Stepwise side-chain swaps in a minibinder against a probable molybdenum cofactor guanylyltransferase from Bacteroidota

Target sequence: MQTEAAFSNTHALVLCGGQSSRMGTDKSMLVYHQKPQRYHVYDMLQPFCEKTFISCKHAGIHTIEHGYACLADDHRYTNSGPVAALLTAFEKFPGKNILLVGCDYPFLSTADLRQLASHCHGNRAAGFTNGKTYEPLLAWYPHTLYMELKERFQAGRQSMKHLLEETGAVKVIPENEQSLFSVDTKDKYEMAKDALKR

Starting binder sequence: SSIEERKEELKEIIAEILDELGDARLEYAEENGVPPPFDESGSSDSEEEFIKNEEVKKMNAEIKALIELYEFLDQ

A model of the two together, with the target as the first chain:
Amino acid sequence: MQTEAAFSNTHALVLCGGQSSRMGTDKSMLVYHQKPQRYHVYDMLQPFCEKTFISCKHAGIHTIEHGYACLADDHRYTNSGPVAALLTAFEKFPGKNILLVGCDYPFLSTADLRQLASHCHGNRAAGFTNGKTYEPLLAWYPHTLYMELKERFQAGRQSMKHLLEETGAVKVIPENEQSLFSVDTKDKYEMAKDALKR
Amino acid sequence: SSIEERKEELKEIIAEILDELGDARLEYAEENGVPPPFDESGSSDSEEEFIKNEEVKKMNAEIKALIELYEFLDQ
Repeated sequence: MQTEAAFSNTHALVLCGGQSSRMGTDKSMLVYHQKPQRYHVYDMLQPFCEKTFISCKHAGIHTIEHGYACLADDHRYTNSGPVAALLTAFEKFPGKNILLVGCDYPFLSTADLRQLASHCHGNRAAGFTNGKTYEPLLAWYPHTLYMELKERFQAGRQSMKHLLEETGAVKVIPENEQSLFSVDTKDKYEMAKDALKR
Repeated sequence: SSIEERKEELKEIIAEILDELGDARLEYAEENGVPPPFDESGSSDSEEEFIKNEEVKKMNAEIKALIELYEFLDQ
């Protein structure tokens, strides 16, 4: 077949929550794999997509190390959570599908990305799930969802989970359940670091 | 200055107002026990309760109108 990137016609967007009240620090800068997580994820995604960007707010642009592309939220969508990043990417890159990957998944692997990519075709989104709920920040969003997302946003609807549910996204259950382990506390961070030493 | 420069200035003002309205909407929800429409994970279940709130509806209509004006100026 073709020697194209695993995700067809797709740009990747690394989502970095700027702050966490429960951890008191910027979780995107935590180190699990020898460098701040946002750069680790960026590097992991690069071979899988046409282009990769770190999503940031305008205030955070100057914090991004040289050599990493960033995409600041459009001024229209400030204070709107992850939906702002997705809308910005769809509008900046008309016709491109968007892979969203959050920084909170230290066990995410290239095997997981290959698994997800095998479901990323056509006009249906695809997202990792534990069988009960989607992980919206481990999911692929086809460009044809743009108008639906824009309409939802204008009605005040900003749940990415509901977008995936209501548009019938493909459910991808990861072969390694640990891939969905999400770090939102200091205890979980230490557990993840201990596990990764092996 | 040119008409295009004036349009850019107006868009920046609209963006500032949108930022203030977005903050005010979230602040209103927090102060009044209305669950927010999103979380950092994108997984909120509470958006229906949020959009049914009468004050939120008013703010959403203002935000929508300002976005439409911003986009008109881009044409």

The site comprises two stretches of the target, His75 to Pro82 and Lys150 to His162, each part loop and part helix. The 75-residue binder meets it with three helices and the loop between the first two. Structures and effects on binding are all computed from a modelled interface, not measured. Each step alters the best binder so far, called the reference, which is initially the starting design.

Step 1 is S44D, in the binder's loop, where Ser44 makes a backbone hydrogen bond to the target's Ser159. The variant will presumably show weaker predicted binding than the reference and is dropped. Asp44 only grazes the target's His162, the pose shifts, and binder Phe38 and Gly42 lose contacts. A new charge in this already acidic segment may unsettle the loop.

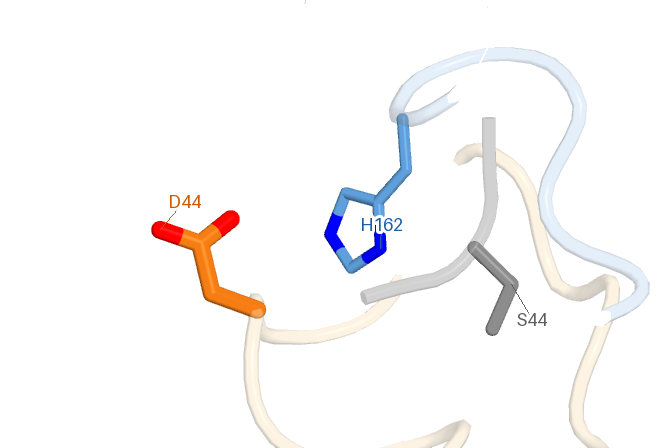
S44D near the target's His162, with the old binder laid onto the new pose; in close-ups the old side chain is gray, the new one orange and target residues blue. Here and below, any dashes link polar atoms that lie close in one sampled model; a bond that most other predictions lack is treated as absent in the text.

Step 2 is F50W, in helix 2, where Phe50 just brushes the target's Gly156. With this swap, modelled binding appears enhanced, and the variant becomes the reference. Trp50 hydrogen-bonds to the target's Gln158, probably through the indole NH that phenylalanine lacks. Binder Arg25 and Leu26 also gain contacts around the target's Asn79 while several hydrogen bonds elsewhere lapse, so the benefit may not be purely local.

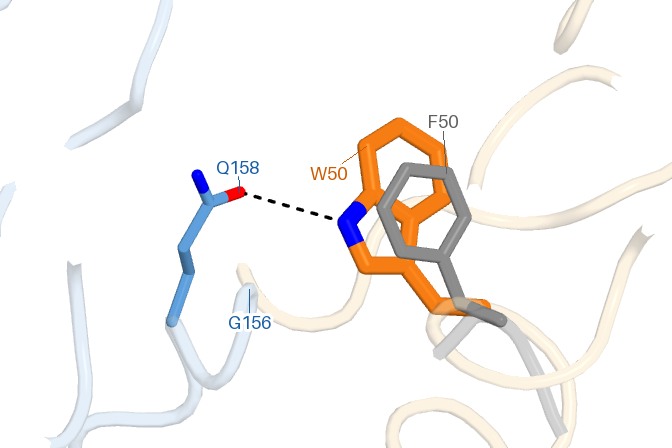
F50W with the target's Gly156 and Gln158.

Step 3 is K64Y, in helix 3, where Lys64 rests against the target's Gln154. In predicted binding, the variant is essentially unchanged, and the reference stays. Tyr64 lies against the target's Phe153, Gln154 and Gly156 and hydrogen-bonds to the backbone there. The ring fits, but its extra contacts bring no evident advantage.

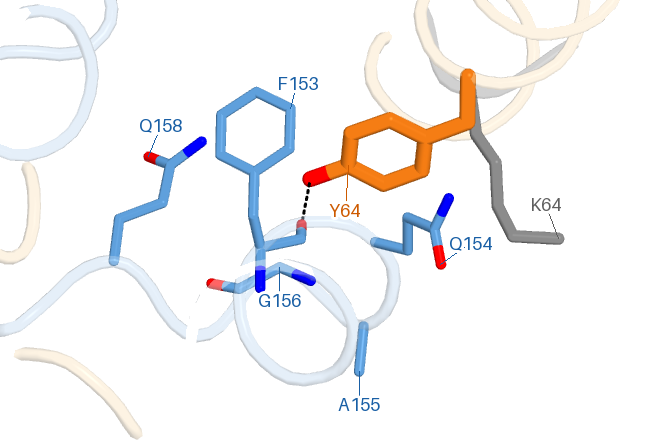
K64Y with target residues Phe153 to Gly156 and Gln158.

Step 4 is P37R, replacing a loop proline that lies against the target's Gln158 and Ser159. According to the prediction, the swap makes the binder far worse at holding the target, and it is discarded. Arg37 hydrogen-bonds to Gln158, but the Ser159 contact goes, as do contacts from binder Arg25 and Leu26 to the target's Asn79. Proline's rigidity plausibly shapes the loop in a way that a new hydrogen bond cannot replace.

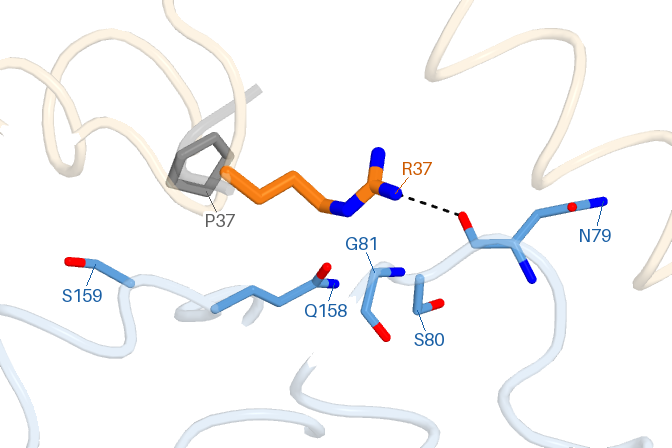
P37R with the target's Asn79 to Gly81, Gln158 and Ser159.

Step 5 is E71Q, in helix 3, where Glu71 forms salt bridges with the target's Arg76 and Lys150. From what the model says, the swap likely diminishes binding, so Glu71 stays. Gln71 still leans on Arg76, but both salt bridges disappear. Since glutamine has nearly the same shape, the missing negative charge is the probable cause.

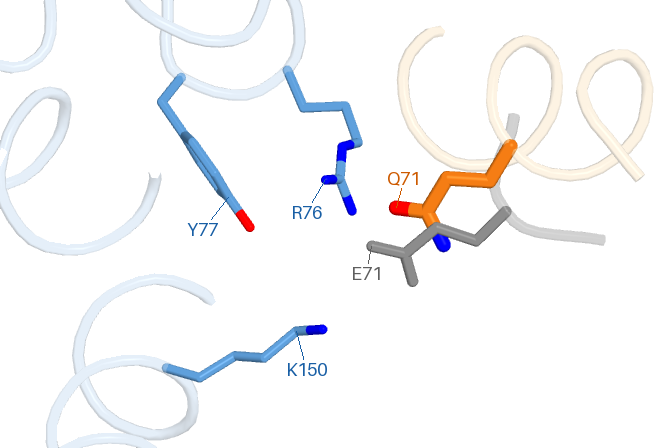
E71Q with the target's Arg76, Tyr77 and Lys150.

Step 6 is E47G, in helix 2. Glu47 forms a salt bridge with the target's Arg157 and hydrogen-bonds to its His162 and Ser159 backbone. The swap appears to impair predicted binding and is not kept. Gly47 retains only a faint contact with His162. Losing the carboxylate's polar network is the likely reason, and glycine may also loosen the helix.

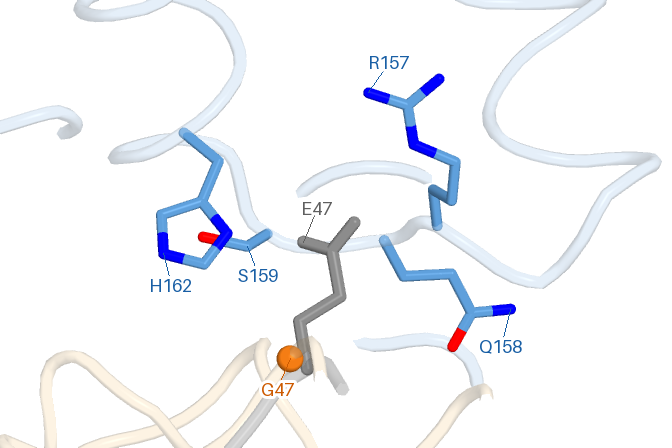
E47G with the target's Arg157, Gln158, Ser159 and His162.

Step 7 is I67W, in helix 3, where Ile67 nestles against the target's Arg76 and Phe153. The variant is expected to bind more weakly than the reference and is set aside. Trp67 keeps Arg76 and reaches the target's Tyr77, Lys150 and Gln154, but no longer meets Phe153. A compact hydrophobic contact with that ring seems worth more than a wider spread of contacts.

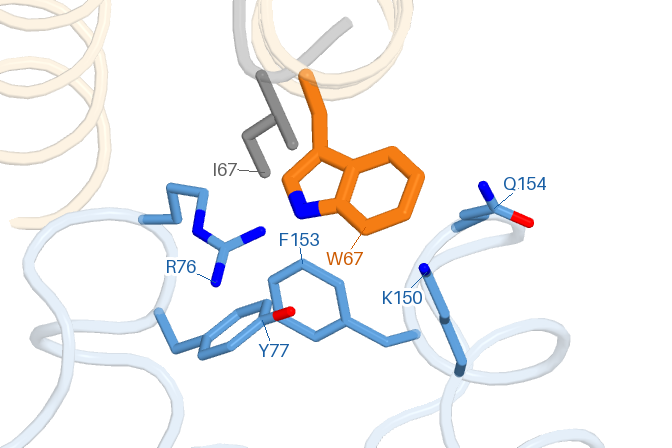
I67W with the target's Arg76, Tyr77, Lys150, Phe153 and Gln154.

Step 8 is E71M, again replacing the glutamate that pairs with the target's Arg76 and Lys150. With methionine there, computed binding appears diminished, and the reference stands. Met71 touches Arg76 without any salt bridge, and binder Lys64 and Tyr70 lose their packing. Both a polar and a nonpolar neutral substitute fall short, which points to charge as the requirement.

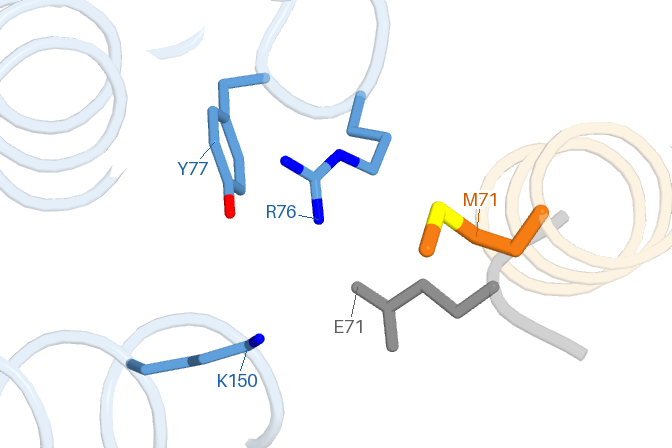
E71M with the target's Arg76, Tyr77 and Lys150.

Step 9 is I67Y, returning to the isoleucine set against the target's Arg76 and Phe153. In predicted binding, the variant is severely impaired, and it is dropped. Tyr67 contacts only Arg76. Like tryptophan it gives up Phe153, but it finds no other partners, which may explain the larger penalty.

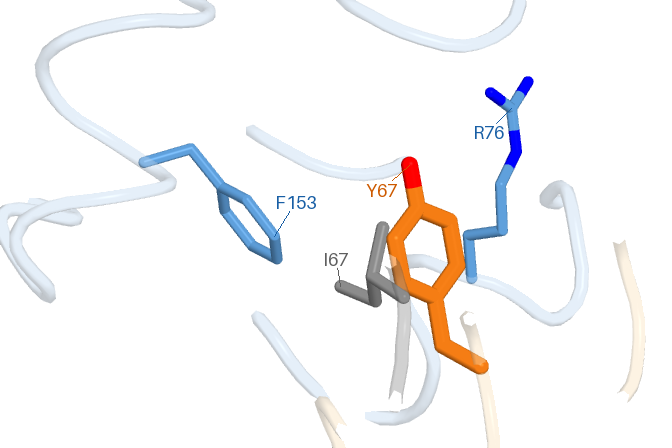
I67Y with the target's Arg76 and Phe153.

Step 10 is L18N+F38L. Leu18, in helix 1, lightly touches the target's His75, Arg76 and Thr78, while Phe38, in the loop, lies on its Ser80, Gly81 and Gln158. According to the prediction, the pair leaves the binder much worse at holding the target, and neither swap is kept. No reliable pose emerges, so new contacts cannot be described. Losing the aromatic ring could be responsible, as could placing asparagine, a poor helix former, in helix 1.

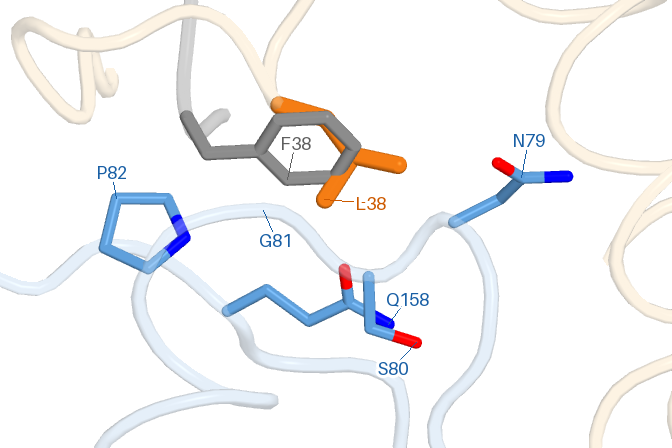
F38L with target residues Asn79 to Pro82 and Gln158.

Step 11 is F38W+K64L, altering the loop ring on the target's Ser80, Gly81 and Gln158 and the helix 3 lysine on its Gln154. From what the model says, the pair likely enhances binding, and both swaps enter the reference. Trp38 keeps the old contacts and adds the target's Pro82, Leu64 still meets Gln154, and binder Asp19 regains a hydrogen bond to the target's Asn79. A broader ring may cover this small-residue patch better, and leucine suits a helix, but neither swap is tested alone.

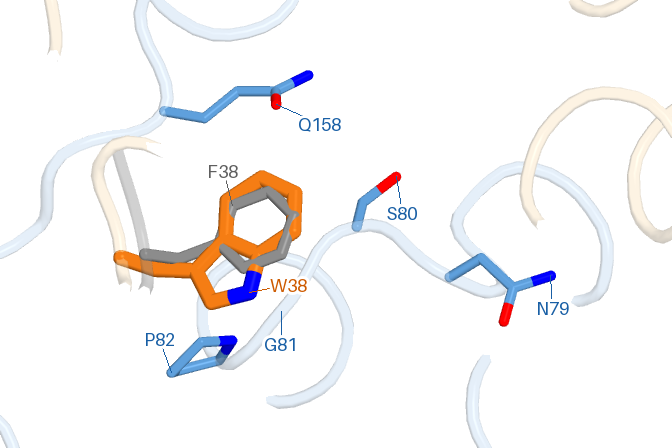
F38W with target residues Asn79 to Pro82 and Gln158.

Step 12 is S43A, at a loop serine with no consistent target contact in the reference. The swap appears to have no effect on predicted binding and is not adopted. Ala43 is equally unengaged, suggesting that the hydroxyl is dispensable.

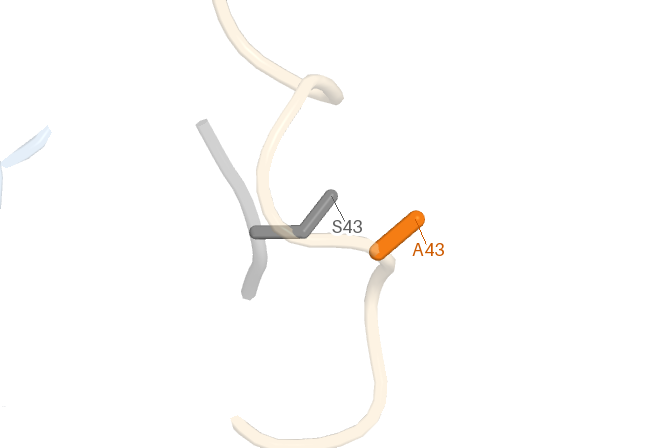
S43A, with no target residue close enough to be drawn.

Step 13 is L64P, replacing the helix 3 leucine that rests on the target's Gln154. The variant will presumably show far weaker modelled binding than the reference, and Leu64 stays. Pro64 still touches Gln154, but binder Trp50 loses its hydrogen bond to the target's Gln158, and binder Pro37 leaves the target's Ser159. Proline lacks the backbone NH that a helix needs, so a distortion of helix 3 probably spreads across the interface.

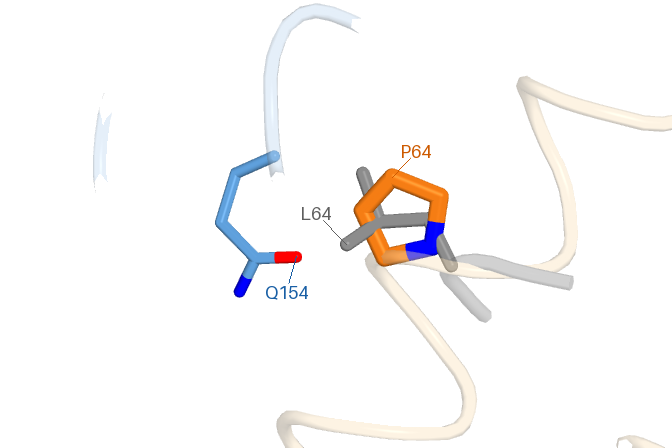
L64P with the target's Gln154.

Step 14 is E40W, in the loop. In the reference, Glu40 forms salt bridges with the target's Arg22 and Lys27 but also sits near its acidic Asp104 and Asp184. With tryptophan there, predicted binding appears unaffected, and the reference is retained. Trp40 settles against the target's Leu15, Gly17 and Leu137. New packing and relief of repulsion may roughly offset the lost salt bridges.

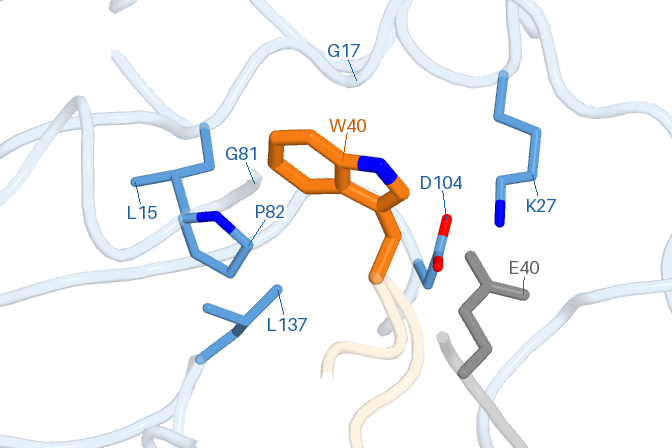
E40W with target residues including Leu15, Gly17, Lys27, Asp104 and Leu137, the old binder laid onto the new pose.

Step 15 is D23Q, in helix 1, where Asp23 hydrogen-bonds to the target's Asn79. In predicted binding, the variant is improved, and it becomes the reference. Gln23 makes only marginal contact with Asn79, so the contacts do not explain the gain. Glutamine's greater preference for helices is one possibility.

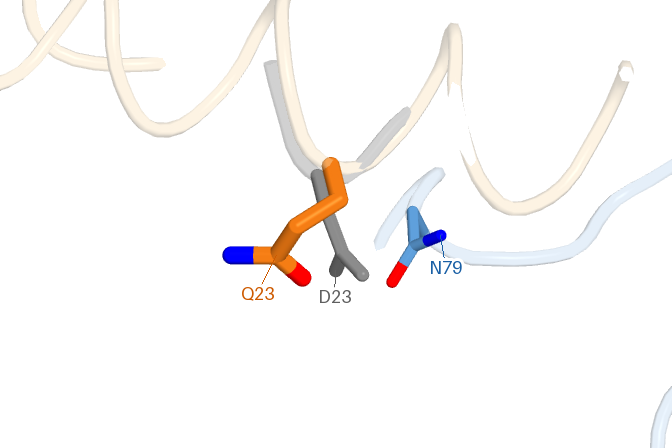
D23Q with the target's Asn79.

Step 16 is L69I, at a helix 3 position without a stable target contact. According to the prediction, the binder is no better or worse at holding the target, and Leu69 is kept. Ile69 also stays clear of the target, consistent with a conservative swap outside the interface.

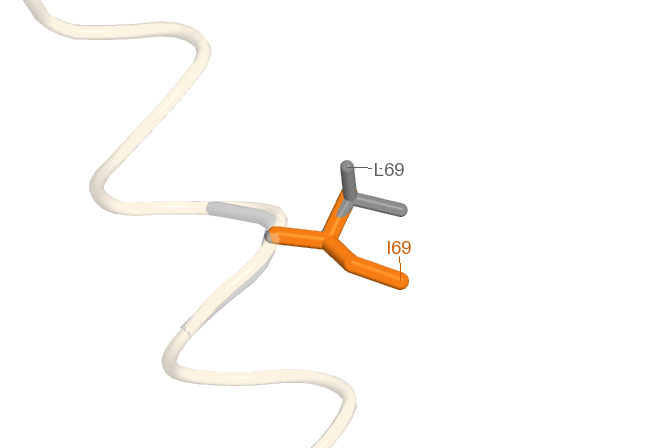
L69I, with no target residue close enough to be drawn.

Step 17 is A15G+E49I. Ala15, in helix 1, sits against the target's His75, whereas Glu49, in helix 2, has no regular partner on the target. From what the model says, the pair likely has no effect on binding, and it is not carried forward. Gly15 scarcely reaches His75, and Ile49 remains unengaged. Helix 1 trades hydrogen bonds to the target's Asn79 and Ser80 for contacts with its His75 and Arg76, perhaps an even exchange.

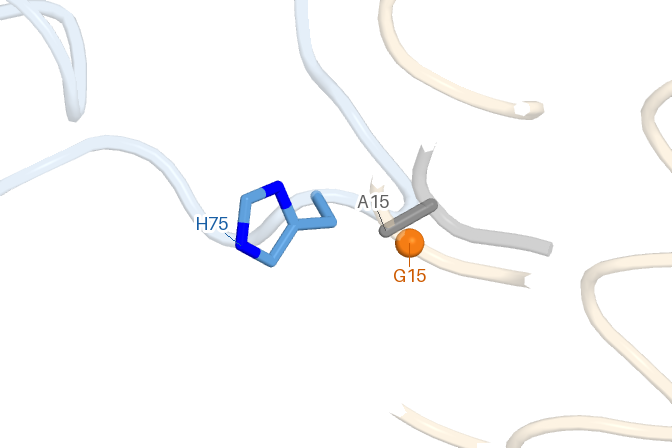
A15G with the target's His75.

Step 18 is W50T+Y70S. Trp50, in helix 2, hydrogen-bonds to the target's Gln158, and Tyr70, in helix 3, lies against its Arg76. The pair appears to impair computed binding and is discarded. Thr50 makes no lasting contact, Ser70 hardly reaches Arg76, and binder Ile51 slips off the target's Gly156. Both small side chains seem too short to replace the rings, though their shares of the loss cannot be separated.

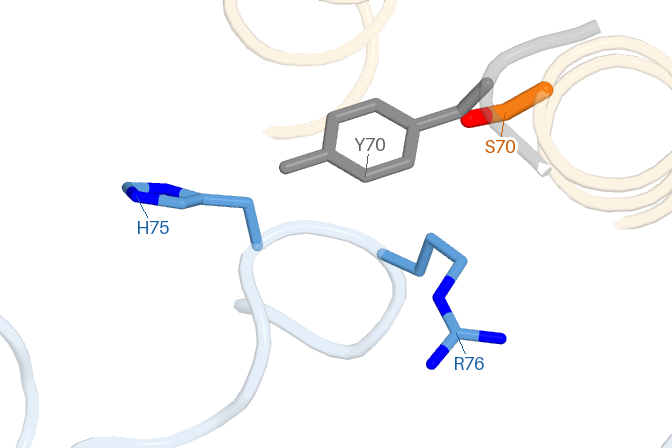
Y70S with the target's His75 and Arg76.

The best design overall is the reference from step 15, carrying D23Q+F38W+F50W+K64L. Its modelled interface is confident, and it is predicted to bind far better than the starting design.

Final binder sequence: SSIEERKEELKEIIAEILDELGQARLEYAEENGVPPPWDESGSSDSEEEWIKNEEVKKMNAEILALIELYEFLDQ

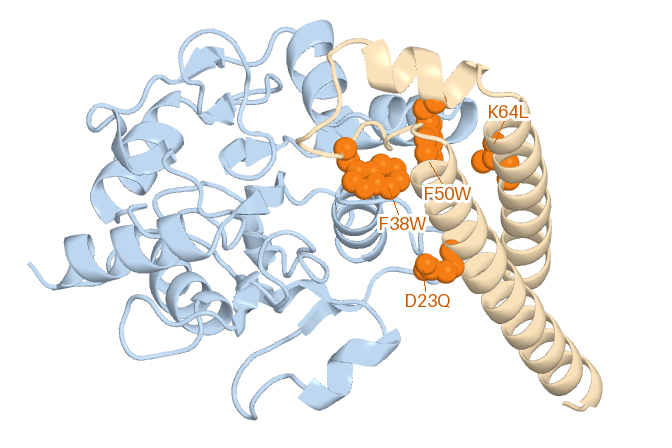
The whole final complex, with the target pale blue, the binder pale orange and side chains that differ from the start as orange spheres.

For this target, the predictions favor two acidic anchors on the binder: Glu47 against the target's Arg157, Ser159 and His162, and Glu71 between its Arg76 and Lys150. They favor a compact aliphatic residue at binder position 67 to meet the target's Phe153, proline at 37, and tryptophan at 50 to hydrogen-bond with the target's Gln158. Tryptophan at 38, over the target's Ser80 to Pro82, and leucine at 64 are supported as a pair. Glutamine is preferred to aspartate at 23, while binder Asp19, Arg25 and Leu26 engage the target's Asn79 in the final model. Binder positions 40, 43 and 69 tolerate the swaps tried.

The predictions argue against removing either anchor's charge, and against aromatic rings at 67, arginine at 37, aspartate at 44 and proline at 64. The same holds for shrinking 50 and 70 together, or combining asparagine at 18 with leucine at 38. Extra contacts alone are a poor guide, as Tyr64 and Trp67 both touch more of the target without improving predicted binding.